Client: The target is a ricin B lectin domain-containing protein from Rhizopus, possibly a single domain of it: MEHNRLFYIRQIGDDGKKYVGVTSNSSQINSHLTVEPKKANDYDGKQVWYFDDNNQLVNVFTGHLIGYDNSDPGLPGVPVLMQKPNERSPEFQWAYDTNTKRIYNKVKGQDAEWWPHYQNDRAYIVVKKGAHQDPNWDKFEIIYKNK

The starting minibinder is: LSYDVEEIVRDPSKAREESQKVVDKFDEAGEDEKAKKLYRELAEHPKLSALDKQYFKLNAKQYE

Modelled complex:
Amino acid sequence: MEHNRLFYIRQIGDDGKKYVGVTSNSSQINSHLTVEPKKANDYDGKQVWYFDDNNQLVNVFTGHLIGYDNSDPGLPGVPVLMQKPNERSPEFQWAYDTNTKRIYNKVKGQDAEWWPHYQNDRAYIVVKKGAHQDPNWDKFEIIYKNK
Amino acid sequence: LSYDVEEIVRDPSKAREESQKVVDKFDEAGEDEKAKKLYRELAEHPKLSALDKQYFKLNAKQYE
């Protein structure tokens, strides 16, 4: 992954049209990421990301780093990706494997890979491998935002 | 194609939206250096928040 370059993160599985982002209320720390259709315009940056020089994933709308937390009251004991203000920890360093198309924690490797969790009318990212019929369910495409 | 940076930042909460209208025209016209120059000017504009300046800085970098 190139540092300090803007990109979209698309889930390859499901309908292939879902993108990782944040909501308007995501200015609060510990807010979930979303997995939603691509927005018609992206000027606010809710679905736009970059890696900083420390391999930390940053959303351009919120300016928050991305980590995970076991304390989510909706999914106790399941590490859920959340927005974090600026904490350096293993949860904040991510990488993308172009061969497997999976996003993983740089320190913990395959023990901490992104998994889309769809529950009722919500979709967000957890760090706990699940099972799904779609072999592409937890694969992502990095689409560089360029002119 | 003309633009006024002070008009774009008149309401800082709309600067991203207003700048995109201008950049879309530059991109359609193949005026990459003008789009990059606009983003660089916005990246240092005193009316804008640090987050908006970073957004514009990264957008300018995409033209390099």

Consultant: All the structures and outcomes here are model predictions, not experimental measurements.

Client: What does L58H do? The binder's Leu58, in helix 4, rests against the target's Asn4, Leu6 and Tyr50.

Consultant: It is predicted to bind far worse than the starting design, which remains our template, the best design so far. His58 keeps those neighbors and adds a hydrogen bond to the Asn4 backbone. That bond probably cannot repay the cost of placing a polar ring against Leu6 and Tyr50.

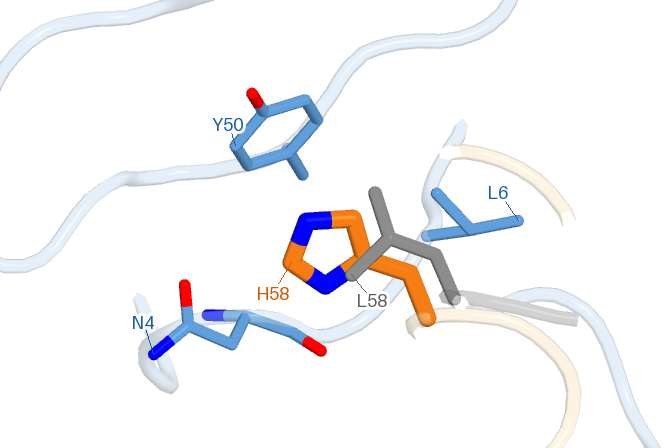
L58H beside the target's Asn4, Leu6 and Tyr50, with the old side chain gray, the new one orange and target residues blue. Throughout, dashed lines are the polar contacts of just the one model drawn; the text goes by what most predictions agree on, which may be fewer bonds.

Client: And E17D? Glu17, in binder helix 2, lies against the target's Tyr43.

Consultant: Predicted affinity decreases, so the template stays. Asp17 still touches Tyr43, and the binder's Asp24 gains a hydrogen bond to that tyrosine. The shorter side chain may cover the ring less well, but the contacts don't explain the loss.

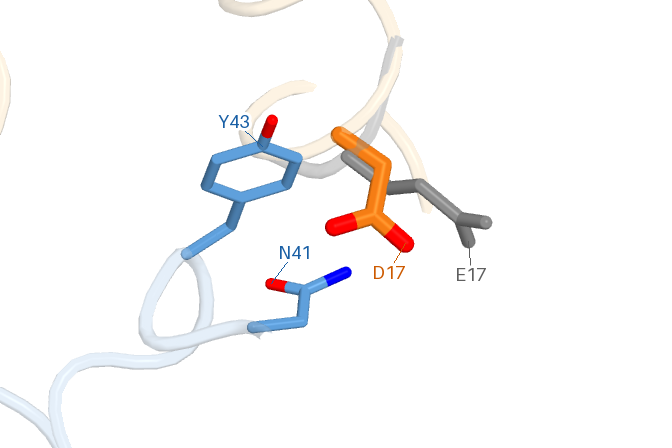
E17D with the target's Asn41 and Tyr43.

Client: What about D27Q, where Asp27 of helix 2 only grazes the target's Lys147?

Consultant: Predicted binding is about the same, and the mutation is not kept. Gln27 brushes the target's Asn146 instead. The binder's Asp32 and Tyr63 lose Lys147, salt bridge included, while its Asn59 and Gln62 gain hydrogen bonds to Lys145 and the Leu6 backbone, respectively. These changes may cancel out.

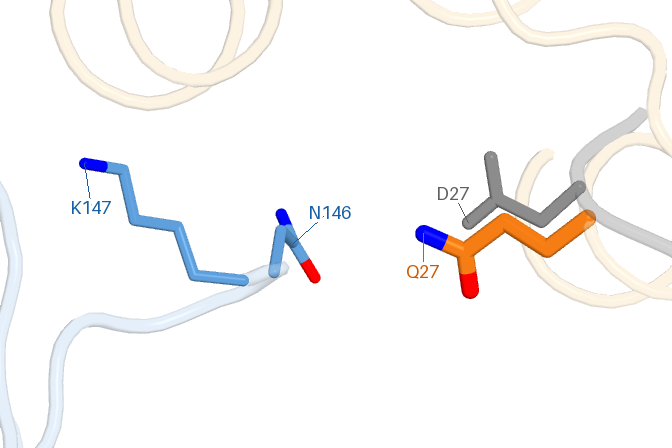
D27Q with the target's Asn146 and Lys147.

Client: How does L58K fare, replacing the leucine that meets the target's Asn4, Leu6 and Tyr50?

Consultant: It is a far poorer predicted binder than the template. No reliable bound arrangement emerges, so there are no new contacts to interpret. Lysine's charge is probably costly on this largely hydrophobic patch.

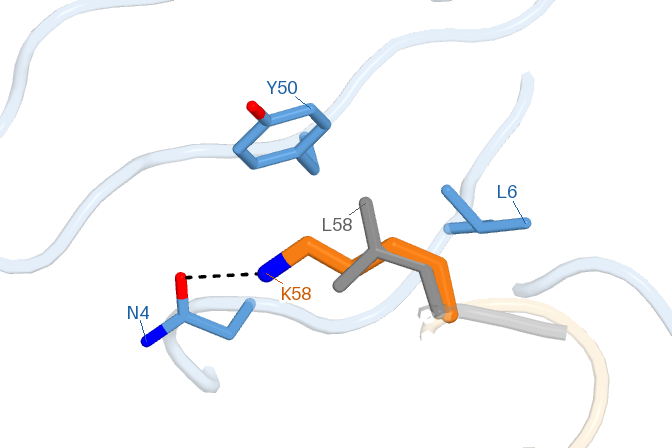
L58K with the target's Asn4, Leu6 and Tyr50.

Client: Take Y63N. The binder's Tyr63, in helix 4, leans on the target's Lys147.

Consultant: Predicted affinity hardly moves, and the template stands. Asn63 only skims the target's Arg5 and Lys145 through Lys147. Meanwhile the binder's Asp27 meets Lys147, and Asn59 and Gln62 again hydrogen-bond to Lys145 and the Leu6 backbone. The ring seems dispensable, perhaps because neighbors compensate.

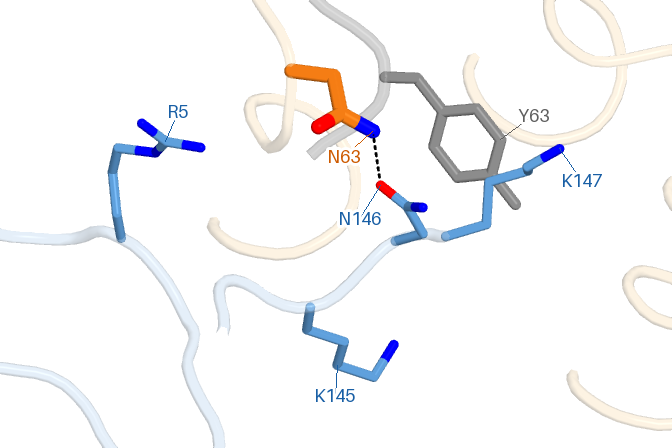
Y63N with the target's Arg5, Lys145, Asn146 and Lys147, the old binder overlaid on the new pose.

Client: What happens with L51E? Leu51, in binder helix 4, sits against the target's Thr62.

Consultant: This is predicted to diminish binding sharply, and we keep the template. The mutant has no dependable placement on the target. A likely cause is that glutamate puts a charge, which needs water or a partner, where a nonpolar contact was.

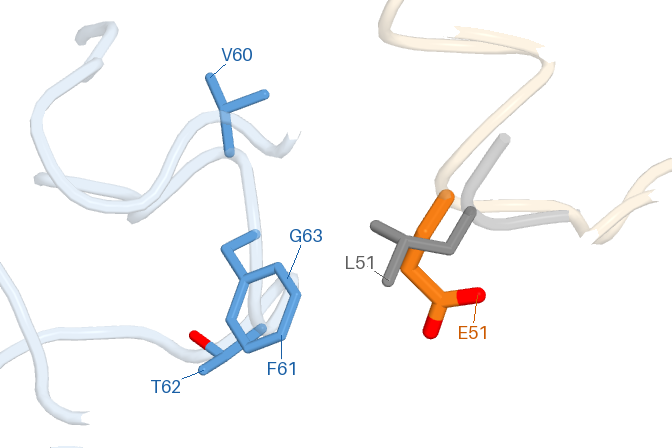
L51E with the target's Val60, Phe61, Thr62 and Gly63.

Client: And L51A, trimming that same contact with the target's Thr62 to a methyl group?

Consultant: It too is predicted to bind far worse than the template, again without a trustworthy pose. Alanine is nonpolar, so avoiding charge is not enough. Leucine's bulk appears to matter as well.

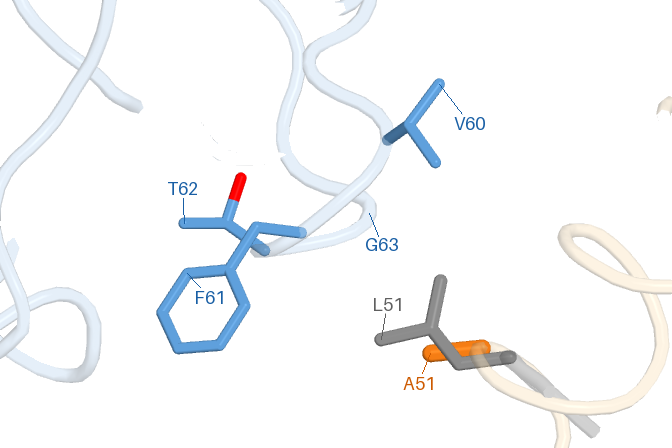
L51A with the target's Val60, Phe61, Thr62 and Gly63.

Client: Then what of L51H, which puts a ring where leucine meets the target's Thr62?

Consultant: Predicted affinity decreases steeply, so Leu51 stays. His51 touches the target's Val60, Thr62 and Gly63 and hydrogen-bonds to the backbone of Val60, Phe61 and Gly63. Despite these additions, a flat, polar ring seems a poor substitute for a branched hydrocarbon. A longer list of contacts need not mean a better design.

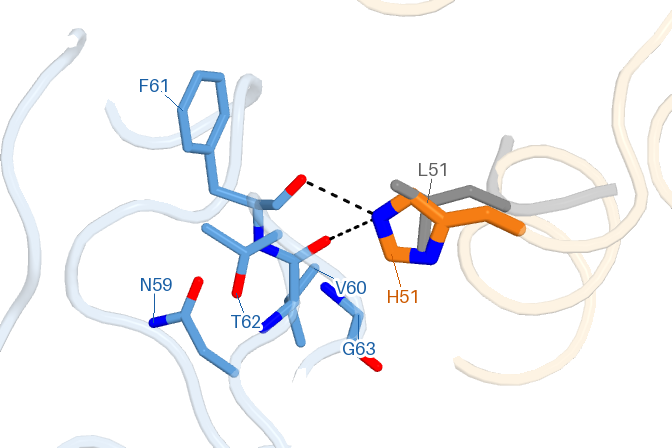
L51H with the target's Asn59, Val60, Phe61, Thr62 and Gly63.

Client: How about Q20A? Gln20, in binder helix 2, touches the target's Tyr43.

Consultant: It is predicted to bind about as well as the template and is not adopted. Ala20 still reaches Tyr43, suggesting that glutamine's length and amide add little.

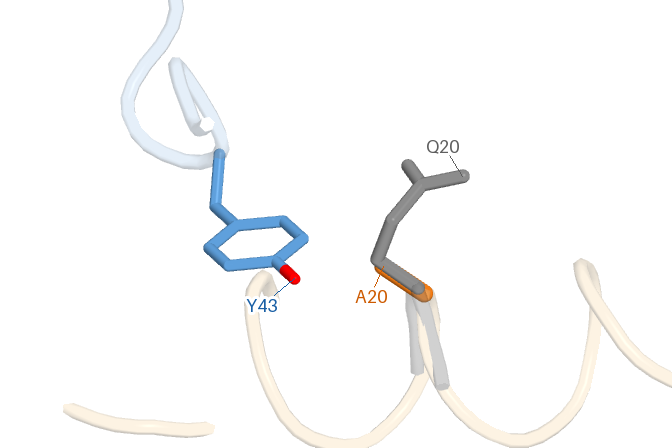
Q20A with the target's Tyr43.

Client: What does L51S give, with a small hydroxyl side chain replacing the leucine against the target's Thr62?

Consultant: A much poorer predicted binder, with no convincing bound pose, so the template holds. Serine offers neither the bulk nor the hydrophobic surface of leucine, and the other substitutions here suggest both are needed.

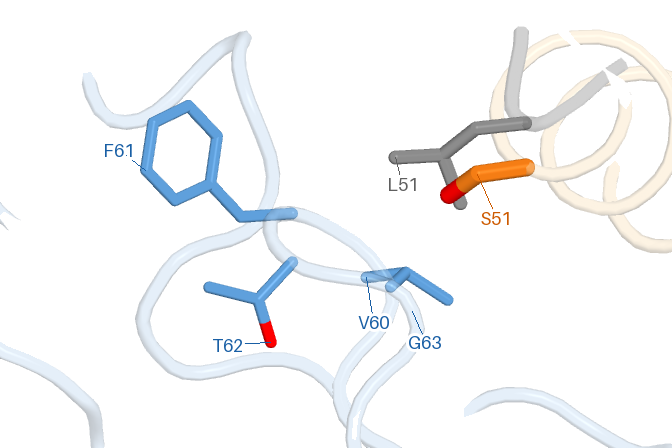
L51S with the target's Val60, Phe61, Thr62 and Gly63.

Client: And Q20G, removing the glutamine side chain that lies against the target's Tyr43?

Consultant: That is predicted to boost binding, and this mutant becomes the template. Gly20 scarcely contacts Tyr43, but the binder's Lys21 and Asp24 now close against it, with Asp24 forming a hydrogen bond. Glycine usually costs helix stability, yet here it may let the ring settle closer to the helix. Even alanine's methyl group apparently takes up that room.

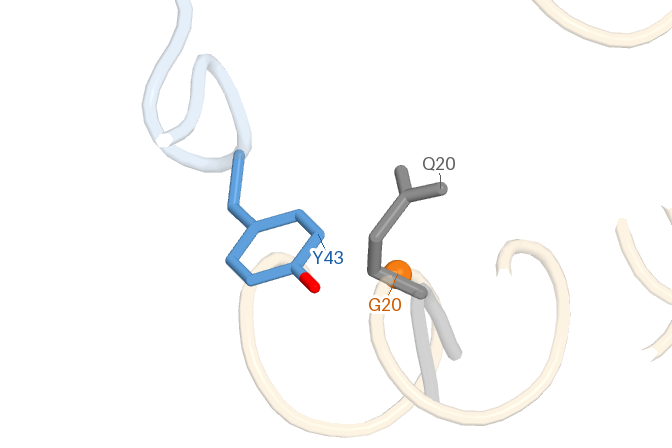
Q20G with the target's Tyr43.

Client: What about Q62W? In this template, Gln62 of helix 4 hydrogen-bonds to the backbone of the target's Asn4 and Leu6 and touches Arg5 and Leu6.

Consultant: The mutant is predicted to bind worse, so it is dropped. Trp62 contacts the target's Leu6 and Lys145, but the hydrogen bonds disappear, and the binder's Lys61 loses touch with Asn4. The large, rigid ring may fit too awkwardly to make up for that.

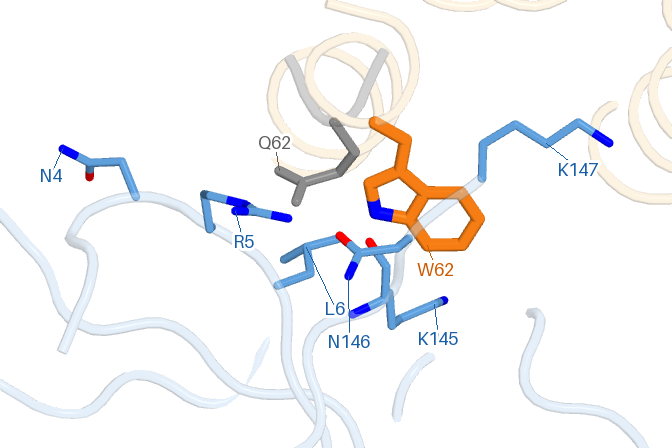
Q62W with the target's Asn4, Arg5, Leu6, Lys145, Asn146 and Lys147.

Client: Consider D24K. Asp24, in binder helix 2, touches the target's Tyr43 and hydrogen-bonds to it.

Consultant: Predicted affinity decreases, and the template keeps Asp24. Lys24 finds no lasting partner on the target, and the binder's Lys21 also loses Tyr43. Aspartate can accept a hydrogen bond from a tyrosine hydroxyl, whereas the lysine side chain cannot, which probably loosens the hold on the ring.

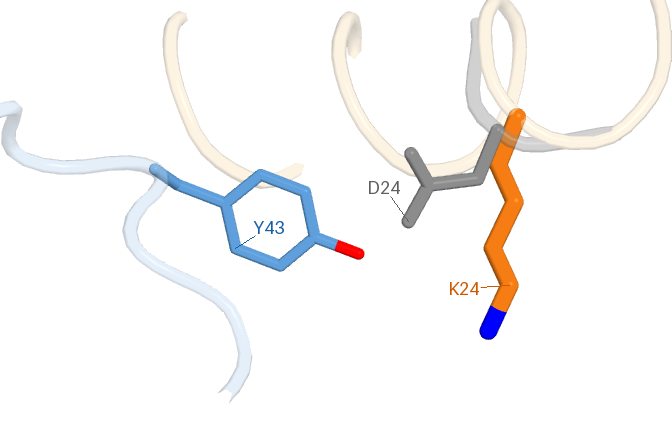
D24K with the target's Tyr43.

Client: How does Q62I do, replacing the glutamine that contacts the target's Asn4, Arg5 and Leu6?

Consultant: It is a better predicted binder and becomes the template, carrying Q20G along. Ile62 lies against the target's Lys145, Asn146 and Lys147, while the binder's Lys61 trades its simple contact with Asn4 for a hydrogen bond to that residue's backbone. Glutamine's hydrogen bonds are evidently replaceable. Compact, branched isoleucine may suit the hydrocarbon stems of the target's lysines better than tryptophan does.

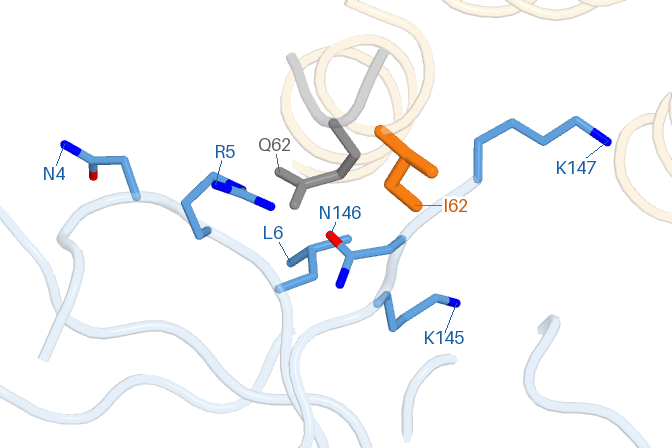
Q62I with the target's Asn4, Arg5, Leu6, Lys145, Asn146 and Lys147.

Client: And L58T, at the leucine resting on the target's Asn4, Leu6 and Tyr50?

Consultant: It is predicted to diminish binding greatly, leaving the template unchanged. Thr58 keeps only a faint contact with Leu6. Over in helix 2, the binder's Arg16 loses its side-on contact with the target's Asp44 and its hydrogen bond to the Val60 backbone, and Asp24 no longer presses against Tyr43. Threonine is probably too short and polar, and the distant losses suggest that Leu58 helps seat the whole binder.

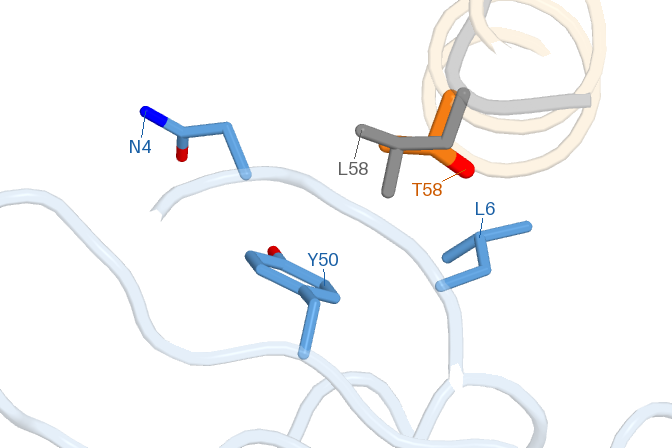
L58T with the target's Asn4, Leu6 and Tyr50.

Client: What about K21V? Lys21, in binder helix 2, lies along the target's Tyr43.

Consultant: Predicted binding is essentially unchanged, so Lys21 stays. Val21 also touches Tyr43, suggesting that the contact depends on hydrocarbon surface rather than charge.

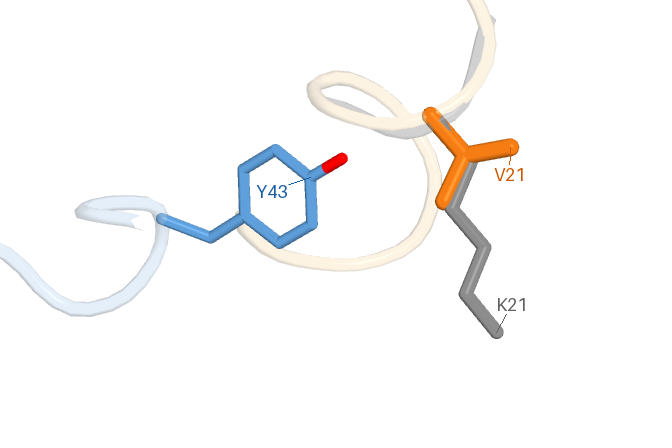
K21V with the target's Tyr43.

Client: Which design comes out best overall?

Consultant: The one carrying Q20G+Q62I, which is predicted to bind far better than the start and has a confidently modelled interface. Its sequence is: LSYDVEEIVRDPSKAREESGKVVDKFDEAGEDEKAKKLYRELAEHPKLSALDKQYFKLNAKIYE

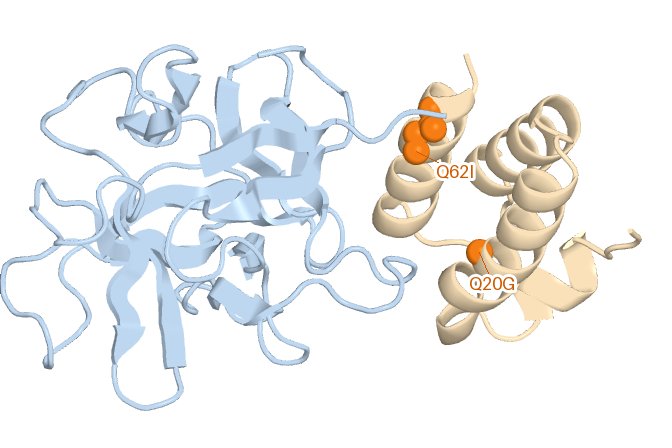
The whole final complex, with the target pale blue, the binder pale orange and the side chains that differ from the start as orange spheres.

Client: So what does this target want from a binder?

Consultant: The predictions favor two leucines on helix 4: Leu51 against the target's Thr62, and Leu58 against its Asn4, Leu6 and Tyr50. Every smaller, polar or charged replacement tried there greatly lowers predicted affinity, even when it adds hydrogen bonds.

Around the target's Tyr43, they favor room at binder position 20, best provided by glycine, with Glu17 and the hydrogen-bonding Asp24 alongside. Shortening Glu17 or reversing the charge of Asp24 is best avoided, while position 21 accepts lysine or valine. Beside the target's Lys145 through Lys147, they favor compact, hydrophobic isoleucine at position 62 over glutamine or bulky tryptophan, and tolerate the changes tried at 27 and 63.

The binder's Arg16 hydrogen-bonds to the backbone of the target's Asp44 and Val60, and its Tyr55 to that of Tyr43, though neither is tested by mutation. Overall, the predictions favor well-fitted hydrophobic side chains and space for Tyr43 over simply adding polar contacts.